# Substitutions in a minibinder against a bacterial nucleotidyl transferase domain protein

The target was a bacterial polymerase nucleotidyl transferase domain-containing protein.

Target sequence: MATINAVVSKCKTILECHYGSQFKGLVLYGSVARNQANSTSDIDLLVLLDTPFDYFRELRRIIDILYPLQLETDRLISAKPVSLDEFEQGRFQLYRNAKREGVLV

Starting minibinder sequence: SKREENEKIMEESLKILSEFKEKVNKAKEEVIKKLKESGGEDSPEVQEAEKAFKKLKLGFNFLKSELIKQMAQMADPEQLEELLKKVEEIANQ

Folding the sequences together gives this model.
Amino acid sequence: MATINAVVSKCKTILECHYGSQFKGLVLYGSVARNQANSTSDIDLLVLLDTPFDYFRELRRIIDILYPLQLETDRLISAKPVSLDEFEQGRFQLYRNAKREGVLV
Amino acid sequence: SKREENEKIMEESLKILSEFKEKVNKAKEEVIKKLKESGGEDSPEVQEAEKAFKKLKLGFNFLKSELIKQMAQMADPEQLEELLKKVEEIANQ
């Protein structure tokens, strides 16, 4: 039985392999990061990438490359690409919350 | 213009969503195929196909939700209404 931490570690390995040097980190956020998850909580992840990238193209790509792992877990793996620079700047409230409460994987 | 830039983003994003919907539809067809080839819903082959279909639907719903959120931040109400109609059309393909 895969734990949340085991699933997240596998996500990181797959994403590092795919993105190479463009991959700058993986941030776990949301209820799991706050230790408030229930049995149905999503695994919420920010995939930190160097720019440039097209948001929806990379979002689709991430869904595709994580799909085999998604088959192995009941929880939705909710991973989306984020510009490293915009994350560091705290451009949106989500990023500021993730910087405060999140876990760099 | 900003409206023209949003229309281009919307067009590309809807194409990506539609292509993912094709994957979902193929997975549904695989469930139907396995039902016809097997002894019913309880067969391992049908259950595996159903699991794959369900997981692709989750991916589609996630992608759809993210598209709507992005356009709600960027688009005027008329563009958002157009997007929502097209998204619903894709979802019902």

All structures and changes in binding came from a model's prediction and assessment of each mutant's interface, and none was measured.

## Helix 2 and the target surface beneath it

The binder substitution L63D scored far below the starting design, which served as the reference until a mutant outscored it. L63, on helix 2, had rested against target F56, L59 and I63, and the mutant could not be placed reliably on the target. The likely cause was the cost of burying a short, charged side chain among nonpolar ones.

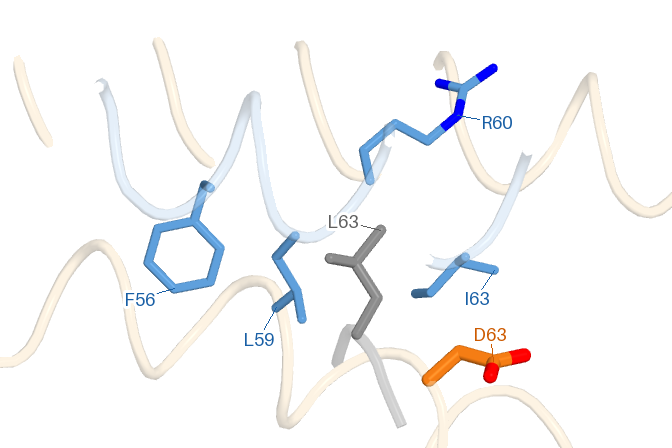
Binder L63D laid onto the reference pose near target F56, L59, R60 and I63, with the old side chain gray, the new one orange and target residues blue. The close-ups each come from a single predicted structure, whose polar contacts are dashed; the discussion ignores those that don't recur across predictions.

A mutant combining S13M, K55T and F62M came out far behind in the prediction. In the reference, binder S13 on helix 1 touched target F56, while K55 lay along target Q70 and L71 and hydrogen-bonded to the T73 backbone. Binder F62 covered target L59, I63, S78 and A79. The mutant yielded no dependable complex, and the loss could not be assigned to any one substitution.

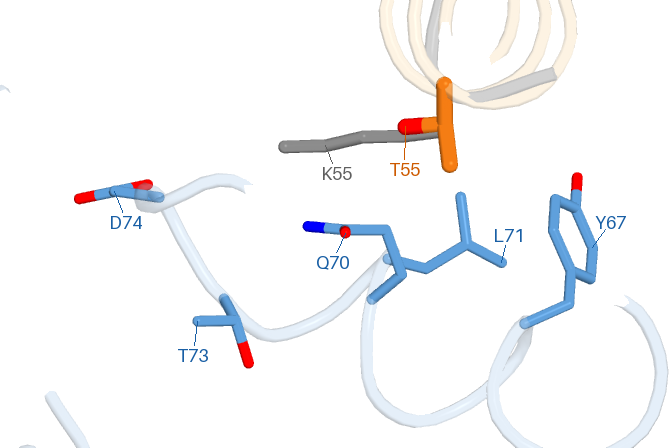
Binder K55T with target Y67, Q70, L71, T73 and D74.

L56W was predicted to be strongly deleterious. Like the leucine, the tryptophan packed against target Y67, and it added a hydrogen bond to that residue. Elsewhere, binder E19 gained a salt bridge with target R60, and binder K23 lost its bridge with target D64. These contacts did not explain so large a drop, although the rigid, bulky indole may have fitted poorly.

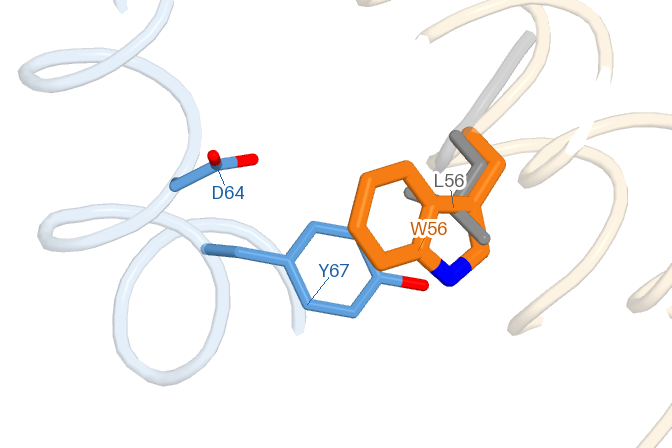
Binder L56W beside target D64 and Y67.

With E66I, the design scored far below the reference. The glutamate had hydrogen-bonded to target Y55 and leaned on target L59, and without it the binding mode was uncertain. An isoleucine side chain can pack but cannot accept a hydrogen bond, which suggested that this site needed a polar group.

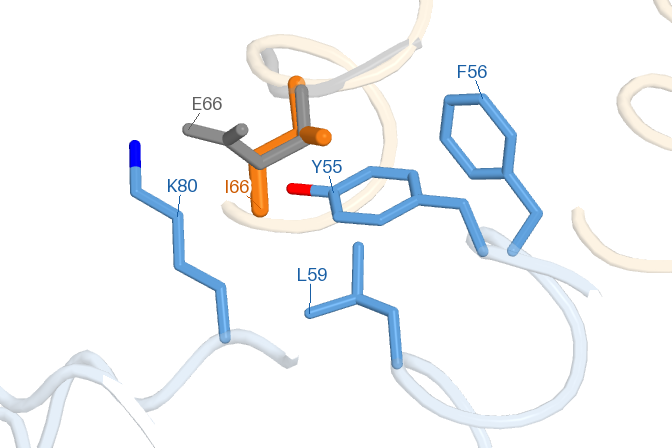
Binder E66I laid onto the reference pose near target Y55, F56, L59 and K80.

Together, K55N, G59F and L63Q came out far behind. They shortened the lysine that reached target Q70, L71 and T73, put a large ring where glycine had only grazed target I63, and brought an amide to the nonpolar patch around target F56. No trustworthy pose emerged. A penalty for polarity at binder position 63 would agree with L63D, but the effects were not separated.

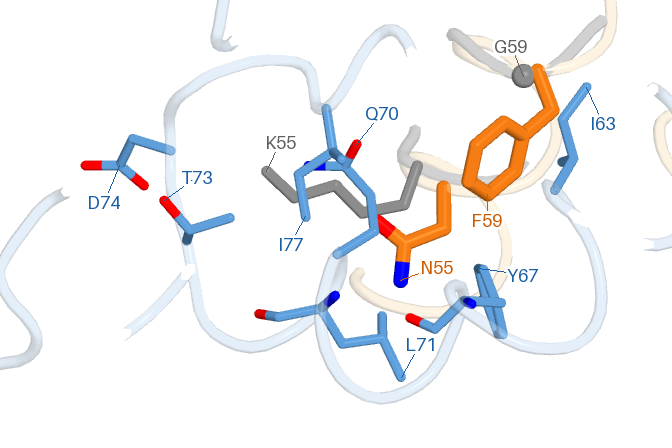
Binder K55N and G59F laid onto the reference pose near target I63, Y67, Q70, L71 and T73.

The prediction for F62G was strongly deleterious. Glycine removed the entire ring that had spanned target L59 and I63 in a helix and S78 and A79 in a strand, and the model no longer settled on a complex. Lost packing probably contributed, as may glycine's tendency to destabilize helices.

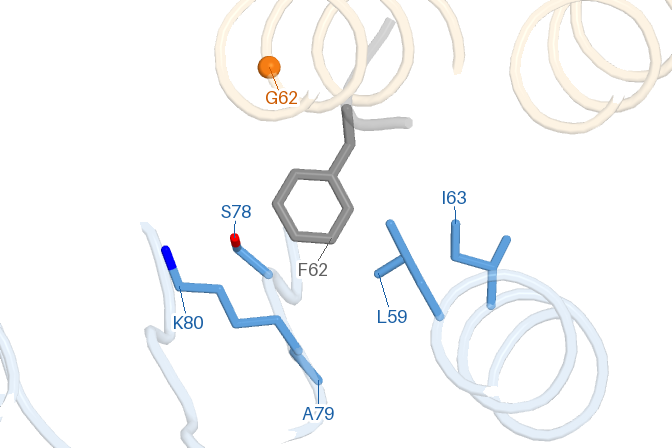
Binder F62G with target L59, I63, S78, A79 and K80.

## Helix 1 beside target R60

F20L scored far below the reference, still the starting design. The phenylalanine had lain against target R60 and I63, whereas leucine reached only R60. Hydrophobicity alone thus seemed insufficient here, and the reach and flat face of an aromatic ring probably mattered.

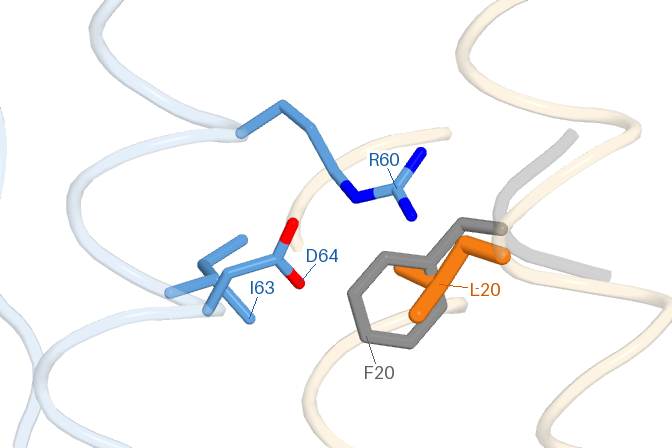
Binder F20L facing target R60, I63 and D64.

The I16V mutant came out behind in the prediction. Isoleucine had packed against target F56, R57 and R60. Valine, smaller by a methylene group, kept the R60 contact and made a backbone hydrogen bond to it, but no longer reached F56 or R57. The new bond apparently did not make up for the lost packing.

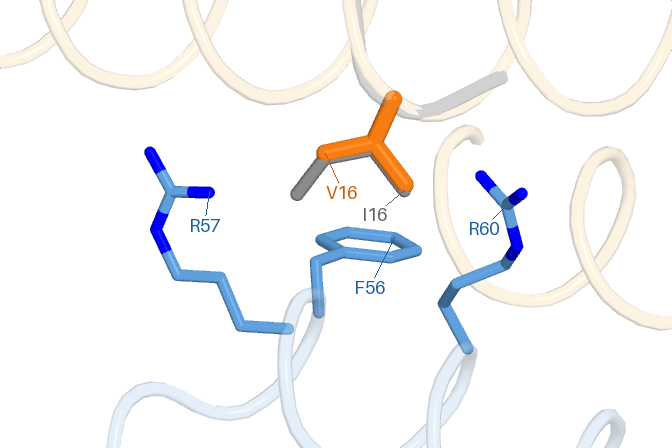
Binder I16V with target F56, R57 and R60.

## The target F56 patch and the interface rim

L63M was predicted to be beneficial, and this mutant became the reference. Methionine kept the contacts with target F56 and I63 and exchanged target L59 for R60. Binder L17 also came to rest on F56, while binder E12 moved near the like-charged target D54. A flexible, unbranched nonpolar side chain may have let both helices settle more closely around F56.

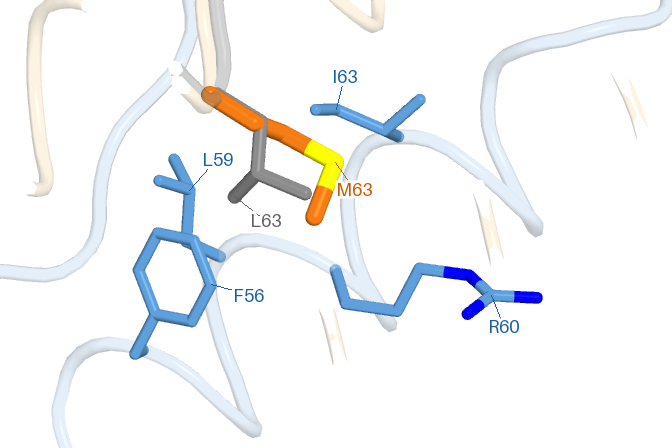
Binder L63M among target F56, L59, R60 and I63.

Added to that background, I9K scored above the reference and was carried forward. The isoleucine, on helix 1, had made no consistent target contact. Lysine only brushed target D54, but the unfavorable approach of binder E12 to D54 disappeared. The gain plausibly came from better local charge balance.

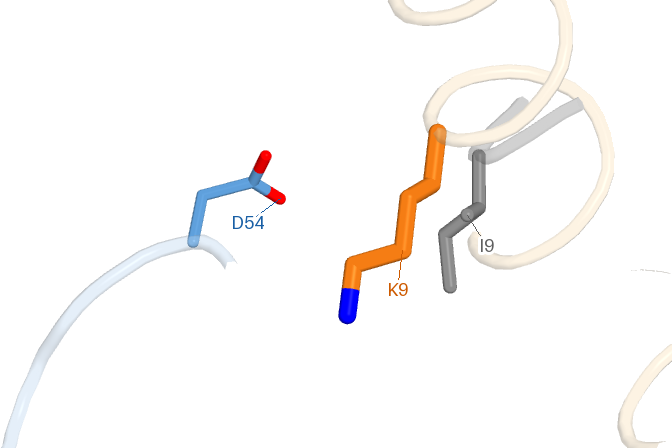
Binder I9K near target D54.

K51H was predicted to be neutral and was not retained. Histidine preserved the lysine's hydrogen bond to the backbone of target L71 but gave up its packing on that residue, suggesting that this packing contributed little.

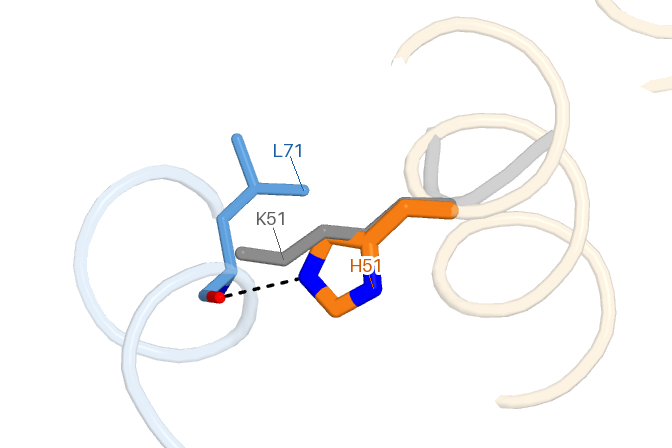
Binder K51H next to target L71.

The S13N mutant scored about level with the reference, so serine stayed. Both side chains lay against target F56. Binder K9 gained a salt bridge with target D54, and binder F62 and E66 gained packing on target K80, while binder K51 lost its hydrogen bond to the target L71 backbone. These shifts either offset one another or mattered little.

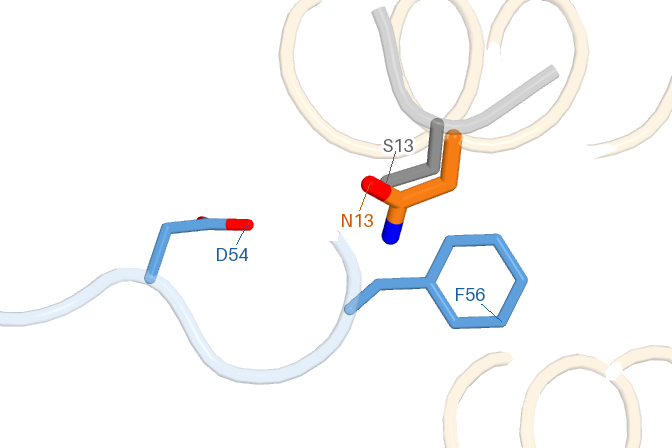
Binder S13N with target D54 and F56.

## Both helices across the central face

F20E came out behind the reference. Glutamate stayed against target R60 and formed a salt bridge with it, as did binder E19, but the ring's contact with target I63 was gone. As with F20L, losing that contact accompanied a poorer prediction, and charge pairing appeared to compensate only in part.

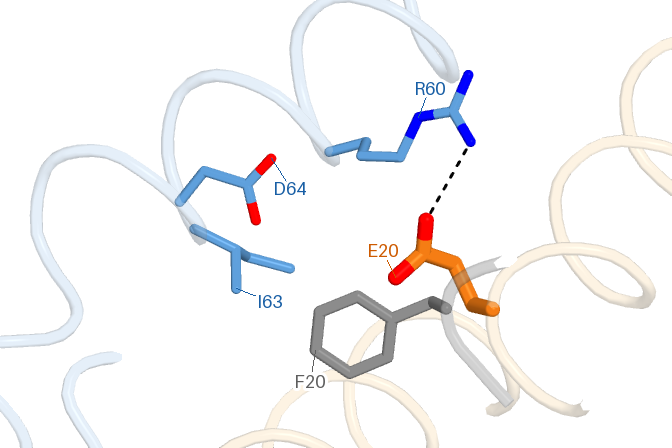
Binder F20E facing target R60, I63 and D64.

The combination of K9R, I16M and F62Y was predicted to be deleterious. Arginine, like lysine, only skimmed target D54. Methionine kept the packing on target F56 and R57 but met R60 through a backbone hydrogen bond instead. Tyrosine retained the phenylalanine's contacts, reached target L76 and hydrogen-bonded to the A79 backbone. Binder K55 gained a salt bridge with target D74, while binder L17 left target F56. Looser helix 1 packing may have outweighed the additions, though no substitution was tested alone.

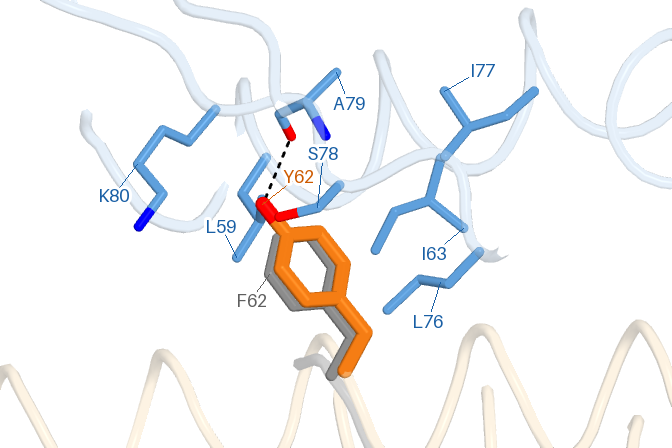
Binder F62Y with target L59, I63, L76, S78 and A79.

A mutant carrying F20Y, L58M and L67Y scored about the same as the reference and was not kept. Binder Y20 preserved the packing on target R60 and I63, and binder Y67 that on target F56. Methionine pressed against target L76, which the leucine had scarcely reached. Binder F62 also met L76, and binder K55 formed a salt bridge with target D74, yet the extra contacts brought no net predicted gain.

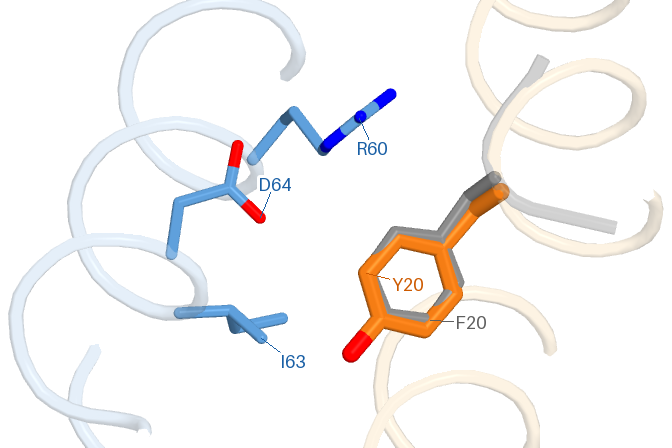
Binder F20Y beside target R60, I63 and D64.

I16V, M63W and E66Q together fell far behind in the prediction, leaving no credible complex. Valine had already been unfavorable alone. Tryptophan may have crowded the methionine's site among target F56, R60 and I63. Glutamine removed the charge of binder E66, which in this reference paired with target K80 as well as hydrogen-bonding to Y55. Each could have contributed.

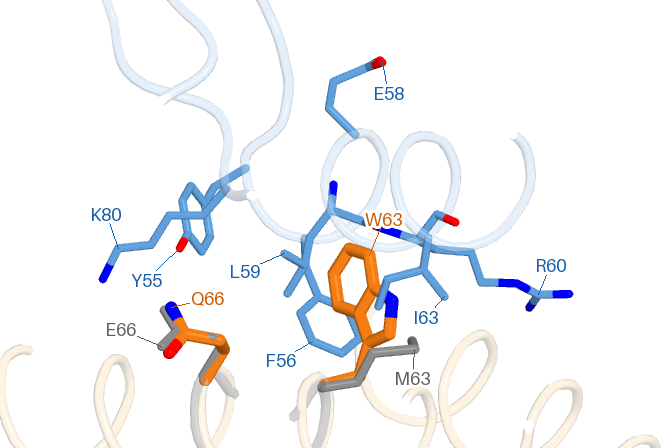
Binder M63W and E66Q laid onto the reference pose near target Y55, F56, R60, I63 and K80.

I16K scored far below the reference. It put a positive charge where isoleucine had nestled against target F56, R57 and R60, and the binder's placement became uncertain. Repulsion from the arginines and poorer nonpolar packing were the likely reasons.

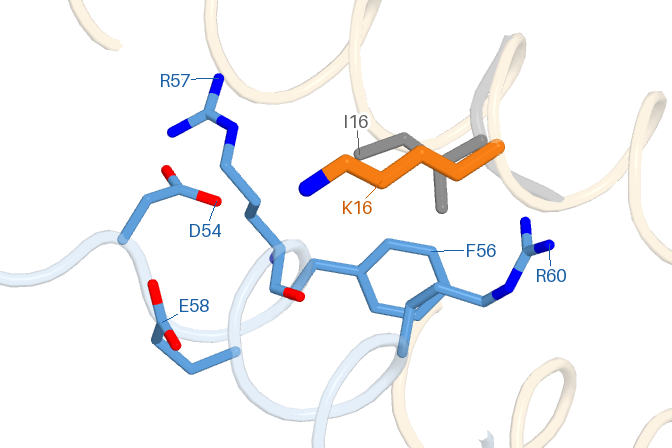
Binder I16K laid onto the reference pose near target F56, R57 and R60.

The mutant with F20Y, L56R and G59L came out ahead and became the reference. Tyrosine maintained the ring contacts with target R60 and I63, while arginine kept the packing on target Y67 and added a hydrogen bond to it. Where glycine had hardly met target I63, binder L59 packed against target I63, Y67 and L76. Binder K23 lost its salt bridge with target D64, and binder A52 its backbone hydrogen bond to target Y67. Filling the space beside the glycine with a helix-favoring, nonpolar residue was a plausible source of the gain, but no mutant isolated it.

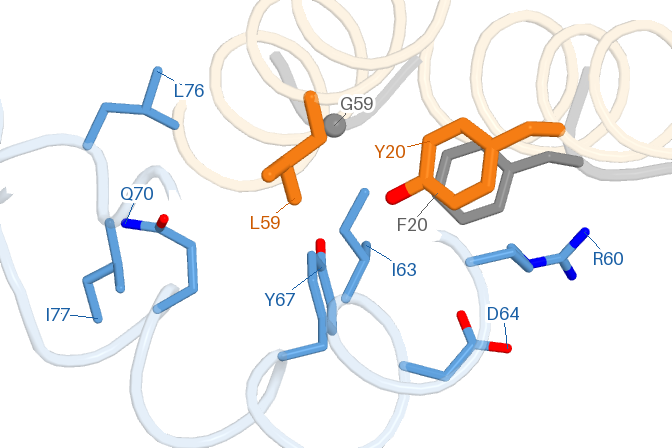
Binder F20Y and G59L with target R60, I63, D64, Y67 and L76.

## The whole interface

The best design carried I9K, F20Y, L56R, G59L and L63M. It scored far above the starting design, and its interface was predicted with confidence.

Final minibinder sequence: SKREENEKKMEESLKILSEYKEKVNKAKEEVIKKLKESGGEDSPEVQEAEKAFKKRKLLFNFMKSELIKQMAQMADPEQLEELLKKVEEIANQ

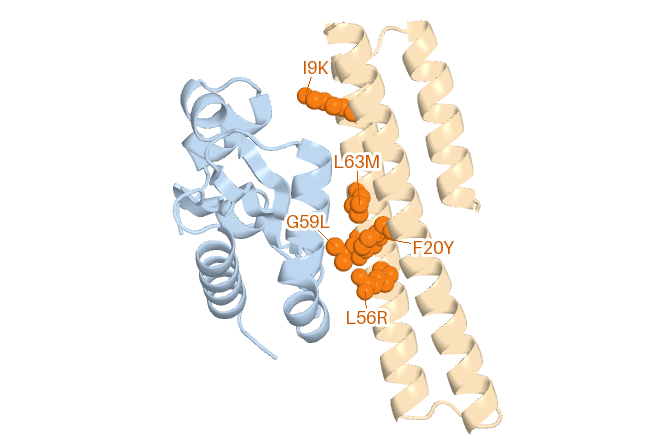
The final complex, with the target pale blue, the binder pale orange and side chains that differ from the start as orange spheres.

The predictions favored a binder that covered target F56, L59, I63 and the side chain of R60 with closely fitting, largely nonpolar residues. On binder helix 1, this meant isoleucine at position 16 and phenylalanine or tyrosine at 20. On helix 2, it meant phenylalanine at 62 and methionine in preference to leucine at 63. Arginine at 56 and leucine at 59, favored in combination with tyrosine at 20, extended the contacts around target Y67 and L76.

At the rim, the predictions favored lysine at binder position 9, near target D54, and glutamate at 66, beside target Y55 and K80. Binder positions 13 and 51 tolerated asparagine and histidine, respectively. The changes to avoid, by the same predictions, were lysine or the smaller valine at 16, aspartate at 63, loss of the ring at 20 or 62, tryptophan at 56 and isoleucine at 66. Added hydrogen bonds and salt bridges did not rescue mutants that gave up central packing.